Design review of a minibinder against a bacterial proline dehydrogenase domain-containing protein

Target sequence: MEDHRYTERTVETAVRLGHAHPGAVAVALQAYLHRTPADLERLVEAKVGIRLCKGAYSESGEIAYRKRGEVDAAFARLANRLLTSASYAMIATHDERLIQHLLKQIERVRRTPGTYEFQMLYGVRRELQRRLDAEGYRLRVYVPFGREWYPYLMRRIAERPANVRFFLESLARG

Starting binder sequence: MSESEARYRYHDEDADGRPVTVYVGPDRVLIRSADGEVFEFPIFPRDPSRPVRVTLVGPASDNAFAEIEFR

Predicted structure:
Amino acid sequence: MEDHRYTERTVETAVRLGHAHPGAVAVALQAYLHRTPADLERLVEAKVGIRLCKGAYSESGEIAYRKRGEVDAAFARLANRLLTSASYAMIATHDERLIQHLLKQIERVRRTPGTYEFQMLYGVRRELQRRLDAEGYRLRVYVPFGREWYPYLMRRIAERPANVRFFLESLARG
Amino acid sequence: MSESEARYRYHDEDADGRPVTVYVGPDRVLIRSADGEVFEFPIFPRDPSRPVRVTLVGPASDNAFAEIEFR
């Protein structure tokens, strides 16, 4: 099953639901996919909330960037665009350099508080999490728990439903 | 933190419909599973006037997720 076919169905559904239920729909996008800039524009036009992740790096080089520098640049470009849009922005990364860049962008474009948030995994970059919270930014922390959460997260998150799998894999790597 | 030191608690269900209890204290979140296991998550010190919200998310299995929202 190709990731881009799943992505197209998901984007189509989110656009339709976003028009039918304004402000109530969100979807995850992966910055490393070549298609994502076009998908972002479709979703922004429908005012769909967007969770931006770097990606799971499971796709071939034909449909996705493979080099970290390319993925980082793609993430920054997409996040910059998202932060100038009317869509709720969910910035899902642990990359402090990207976060610092985006904090400057948020200030430069005067993005309204409460229209965006940062998303991270519990126990990763704990001091960065503390600083974001202390400075008043919305922060959402995902906590896998249960007896086998750590081995599962590191080895088997790919077996979750695809939308959850892609988000968790991307967040764990980014 | 003991469960008696929580700032607030609430009852919820995991993805299988099994009861869990969530306790939110000044420096940690504590989740008691249906099996009686307690999972404890220290959180950083923060402004007490700003809420912490915990939501259980995840599929049925041994691998559940929680979202801790710092607002």

All structures and effects on binding described here are predictions from modelled interfaces, not measurements.

The first mutant of the binder combined F39L and E67K, and was predicted to impair binding. The binder's Phe39 had rested against the target's Phe145 and Gly146, whereas the smaller leucine made no lasting contact. Lys67 still lay against the target's Arg140 and Tyr142, but put a positive charge beside the arginine where glutamate had formed a salt bridge. Either mutation could have been responsible.

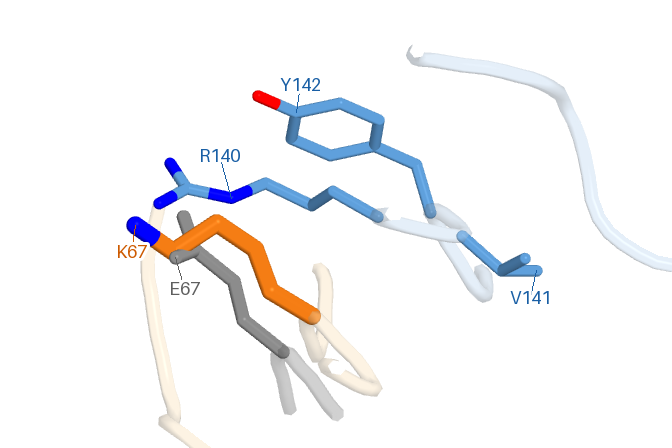
E67K beside the target's Arg140, Val141 and Tyr142, with the old side chain in gray, the new one in orange and target residues in blue. In every panel, a dashed line is a polar contact in that particular model; the text goes by what most predictions agree on, which may be fewer bonds.

For S61D, D62A and E67D together, the predicted effect was negative. Binder position 61 stayed free of the target, and Ala62 traded a faint contact with the target's Phe145 for one with Glu148. Asp67 kept the charge and touched the target's Tyr142 but, probably because it was shorter, lost both packing and salt bridge with Arg140.

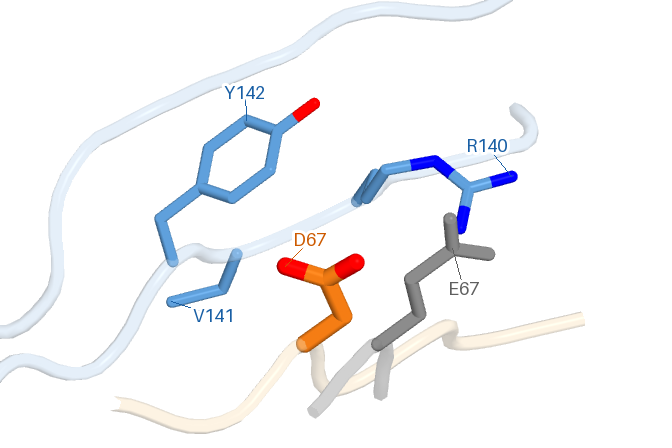
E67D with the target's Arg140, Val141 and Tyr142.

Pairing I31Y with R46N was predicted to impair binding severely. The binder's Ile31 had sat against the target's Phe145, and its Arg46 had formed a salt bridge with Asp133. The mutant could not be placed reliably, so crowding by tyrosine and loss of the charge pair were only possible explanations.

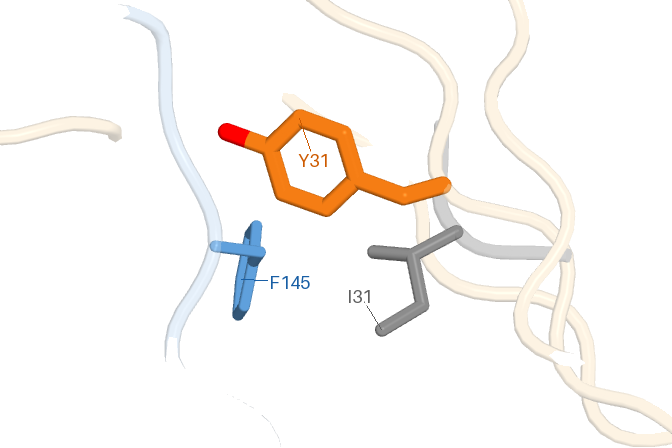
I31Y near the target's Phe145, with the mutant laid onto the earlier pose.

F39Y with F65K had a negative predicted effect. Tyr39 preserved the contacts with the target's Phe145 and Gly146. Lys65, however, gave up phenylalanine's packing against the target's Pro144 and only grazed Val143 and Phe145. Losing a ring on this nonpolar surface seemed the likelier cause, though it was not tested alone.

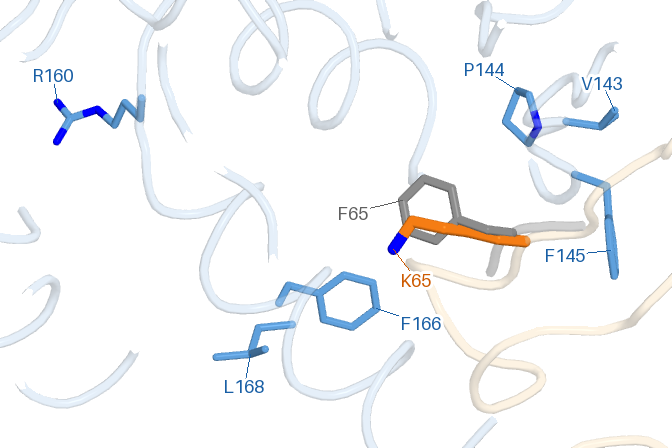
F65K among target residues including Val143, Pro144, Phe145 and Leu168.

On its own, E67P was predicted to impair binding greatly, and no dependable complex emerged. Glu67 lay between the binder's Ala66 and Ile68, whose backbones hydrogen-bonded to the target's Val143 and Val141. Proline lacks an amide hydrogen and restricts the backbone, so it probably distorted this pairing of strands.

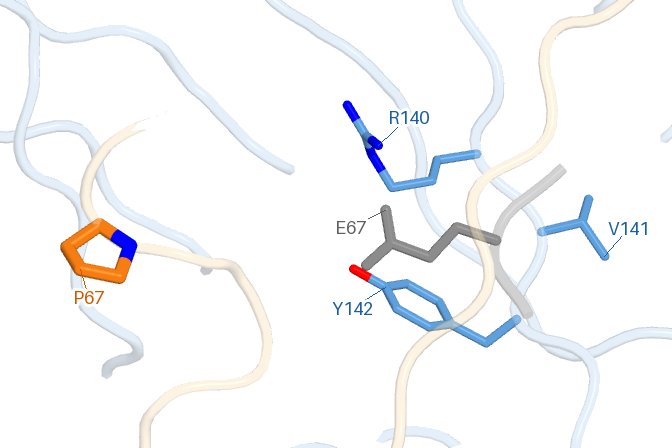
E67P by the target's Arg140, Val141 and Tyr142, with the mutant laid onto the earlier pose.

The mutant carrying S61G, A64L and F65W was predicted to improve binding, and replaced the starting design as the running best. Where Phe65 had touched only the target's Pro144, Trp65 also reached Leu121, Tyr142, Val143 and Leu168, a largely hydrophobic patch suited to a broad ring. Leu64 kept alanine's backbone hydrogen bond and packing with the target's Phe145 and added Glu148, while Gly61 made only glancing contacts. The binder shifted, gaining a backbone bond from its Asp62 to Glu148 and losing the salt bridge from its Glu37 to Arg147.

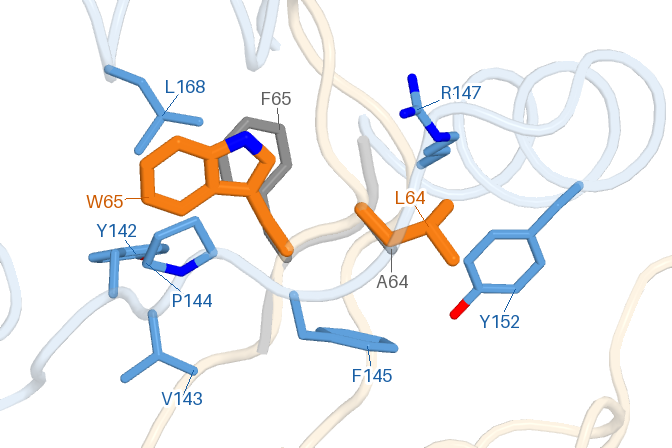
F65W and A64L near target residues including Tyr142, Pro144, Phe145 and Leu168, with the old binder laid onto the new pose.

The reversion L64A was predicted to impair binding relative to the new running best. Alanine retained the backbone bond to the target's Phe145 but lost the packing against Phe145 and Glu148. The pose moved, and the binder's Pro59, Asp62 and Asn63 lost contacts too. Leucine therefore contributed in its own right, perhaps by steadying the neighbouring loop.

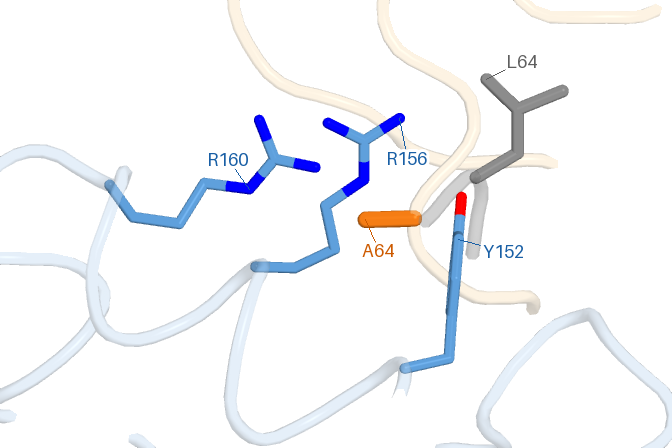
L64A with the target's Tyr152, Arg156 and Arg160, the old binder laid onto the new pose.

P42R had a positive predicted effect and was carried forward. Arginine made the same backbone hydrogen bond to the target's Tyr122 as proline had, so local contacts did not explain the gain. Elsewhere, the binder's Phe41, Val57 and Ala60 picked up the target's Pro144, Tyr142 and Val164, respectively, while its Phe44 and Arg50 let go of Asp133. Removing proline may have let the strand settle differently.

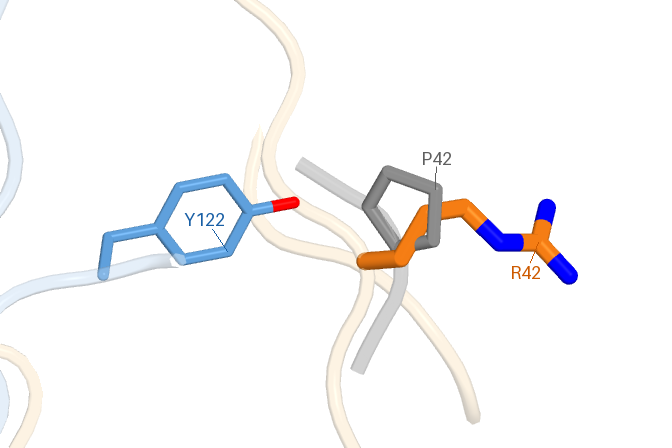
P42R beside the target's Tyr122.

Together, V20S and E67V left predicted binding essentially unchanged, and the running best stayed. Ser20 brushed the target's Phe145 much as valine had. Val67 still lay against the target's Arg140 and Tyr142, without glutamate's salt bridge or hydrogen bond. The charge pair thus looked dispensable here, and a strand-favoring residue that covered both target side chains seemed sufficient.

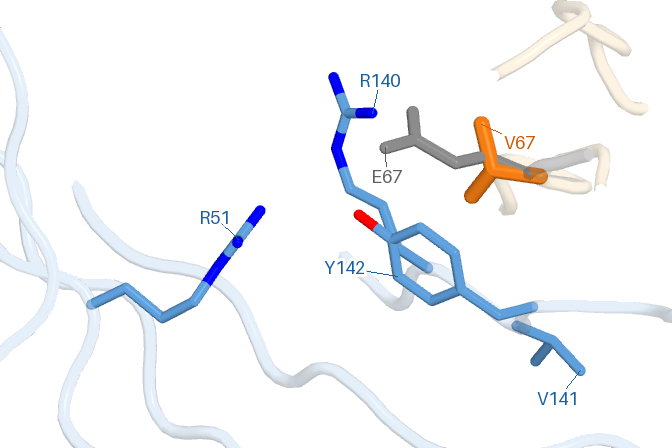
E67V with the target's Arg51, Arg140, Val141 and Tyr142.

D16P and F70Y were predicted to improve binding, and both entered the running best. Pro16 gave up aspartate's salt bridge to the target's Arg156 and made no stable contact in its place. Tyr70 reproduced phenylalanine's packing against the target's Asp133, Leu139 and Val141 and its backbone bond to Leu139. The binder's Phe44 regained Asp133, but the contacts offered no clear explanation, and neither mutation could be credited alone.

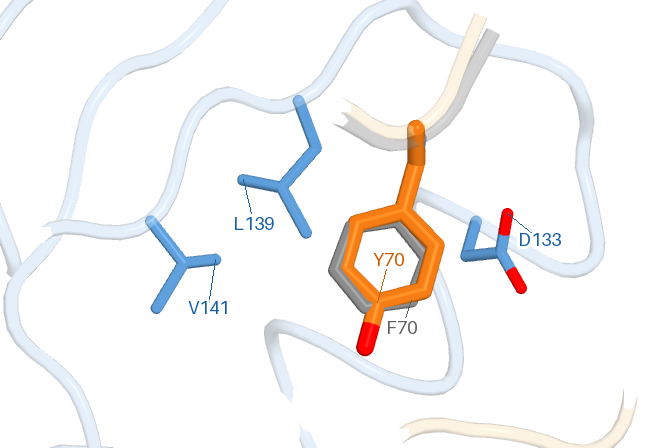
F70Y with the target's Asp133, Leu139 and Val141.

With E13N, A60F and L64I, the predicted effect was strongly negative. Asn13 removed a negative charge near the target's Glu159, but Phe60 lost alanine's contact with Arg165. Ile64 kept the backbone bond to the target's Phe145 while its side chain lay against Tyr152 and Leu153 instead. In the shifted pose, the binder's Phe41 and Asn63 left Pro144, and its Trp65 left Leu121. The bulk at position 60 or isoleucine's branching close to the backbone may have unseated the binder.

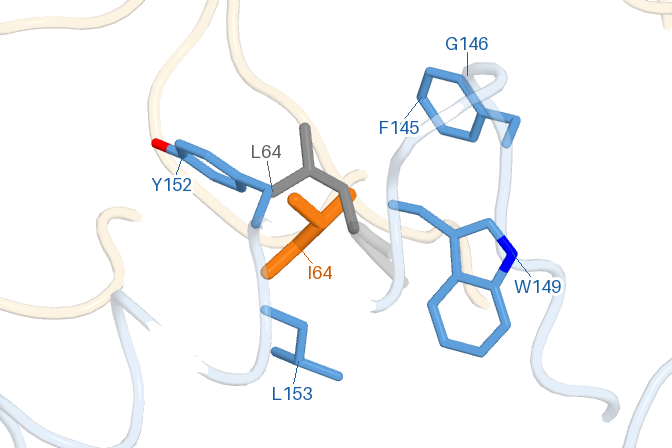
L64I among the target's Phe145, Gly146, Trp149, Tyr152 and Leu153.

D62E alone was predicted to impair binding sharply. The binder's Asp62 had only skimmed the target's Gly146 and Arg147, whereas glutamate lay against Tyr152. The pose shifted, separating the binder's Val20 from Phe145, Phe41 from Pro144 and Ala60 from Arg165. Since the charge was unchanged, aspartate's short side chain may have mattered for the shape of the loop.

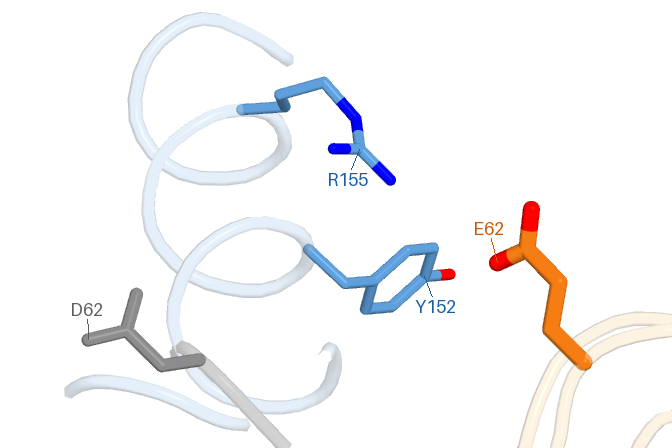
D62E near the target's Tyr152 and Arg155, with the old binder laid onto the new pose.

A large negative effect was predicted for P59E with D62K. The binder's Pro59 had rested on the target's Leu153, but Glu59 only brushed Tyr152, and Lys62 made little more than a passing contact with Glu148. The binder's Trp65 gained Tyr152 and Leu153, while Phe39, Ala60 and Asn63 lost contacts. This again suggested a sensitive loop, although the two mutations could not be separated.

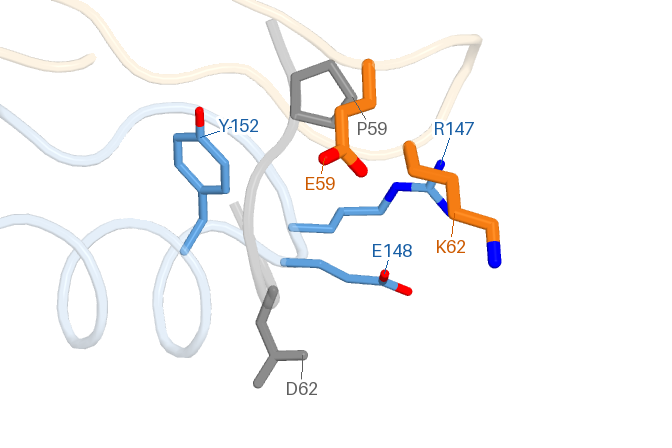
D62K and P59E near the target's Arg147, Glu148 and Tyr152, with the old binder laid onto the new pose.

The combination of F39R, L64R and R71N was predicted to impair binding. Arg39 exchanged packing against the target's Phe145 and Gly146 for a hydrogen bond to the Pro144 backbone. Arg64 also left Phe145, lying against Glu148 and bonding to the Trp149 backbone in a shifted pose. Asn71 removed a positive charge near the target's Arg138 and hydrogen-bonded to Asp133 and Tyr137. These polar gains apparently did not make up for the lost hydrophobic cover of Phe145.

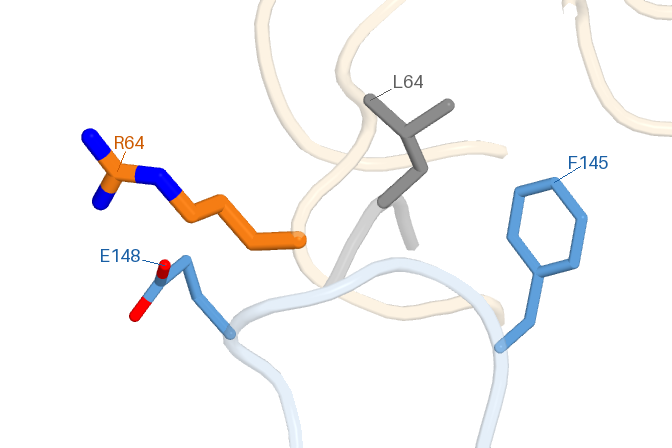
L64R with the target's Phe145 and Glu148, the old binder laid onto the new pose.

For F41W with Y70K, the predicted effect was heavily negative, and the model found no trustworthy placement. The binder's Phe41 had nestled against the target's Tyr122, Val143, Pro144 and Phe145, where tryptophan may have been too large. Lysine may also have been a poor substitute for the Tyr70 ring against the target's Leu139 and Val141.

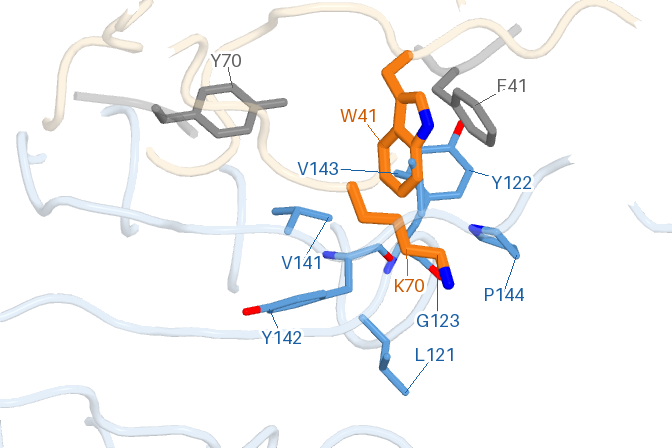
F41W and Y70K with target residues including Tyr122, Val141, Val143 and Pro144, the mutant laid onto the earlier pose.

The best design overall carried D16P, P42R, S61G, A64L, F65W and F70Y. It was predicted to bind far better than the starting design, with a confidently modelled interface.

Final binder sequence: MSESEARYRYHDEDAPGRPVTVYVGPDRVLIRSADGEVFEFRIFPRDPSRPVRVTLVGPAGDNLWAEIEYR

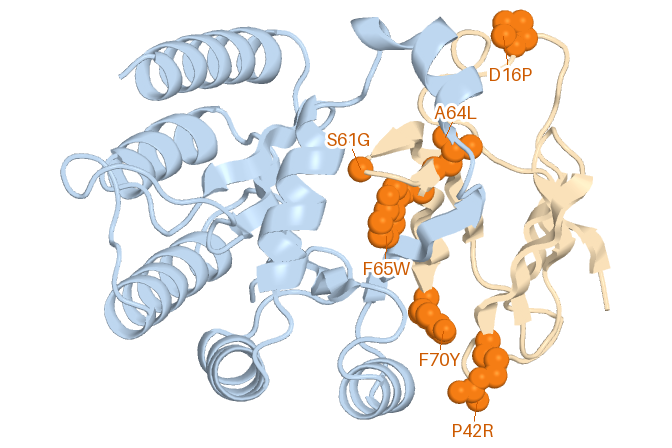
The final complex, with the target in pale blue, the binder in pale orange and side chains that differ from the start as orange spheres.

The predictions favored a binder strand paired with the target's Leu139 to Phe145 through backbone hydrogen bonds from positions 64, 66, 68 and 70. The target's Phe145 was the hydrophobic centre, surrounded by the binder's Val20, Ile31, Phe39, Phe41, Leu56, Leu64 and Ala66. The preferred side chains were leucine at 64, tryptophan at 65 for the patch around the target's Pro144, and phenylalanine at 39 and 41. An aromatic ring suited position 70, near where the binder's Phe44 and Arg46 met the target's Asp133. Arginine was favored over proline at 42, and position 67 appeared to accept glutamate or valine against the target's Arg140 and Tyr142.

Single mutations argued against proline at binder position 67, alanine at 64 and glutamate in place of Asp62. Less certainly, because they came with other mutations, the predictions also disfavored charged residues at 39, 64, 65 and 70, larger rings at 31 and 41, and replacement of Pro59 or Ala60. On the whole, they rewarded intact strand pairing and close hydrophobic fit more consistently than any individual salt bridge.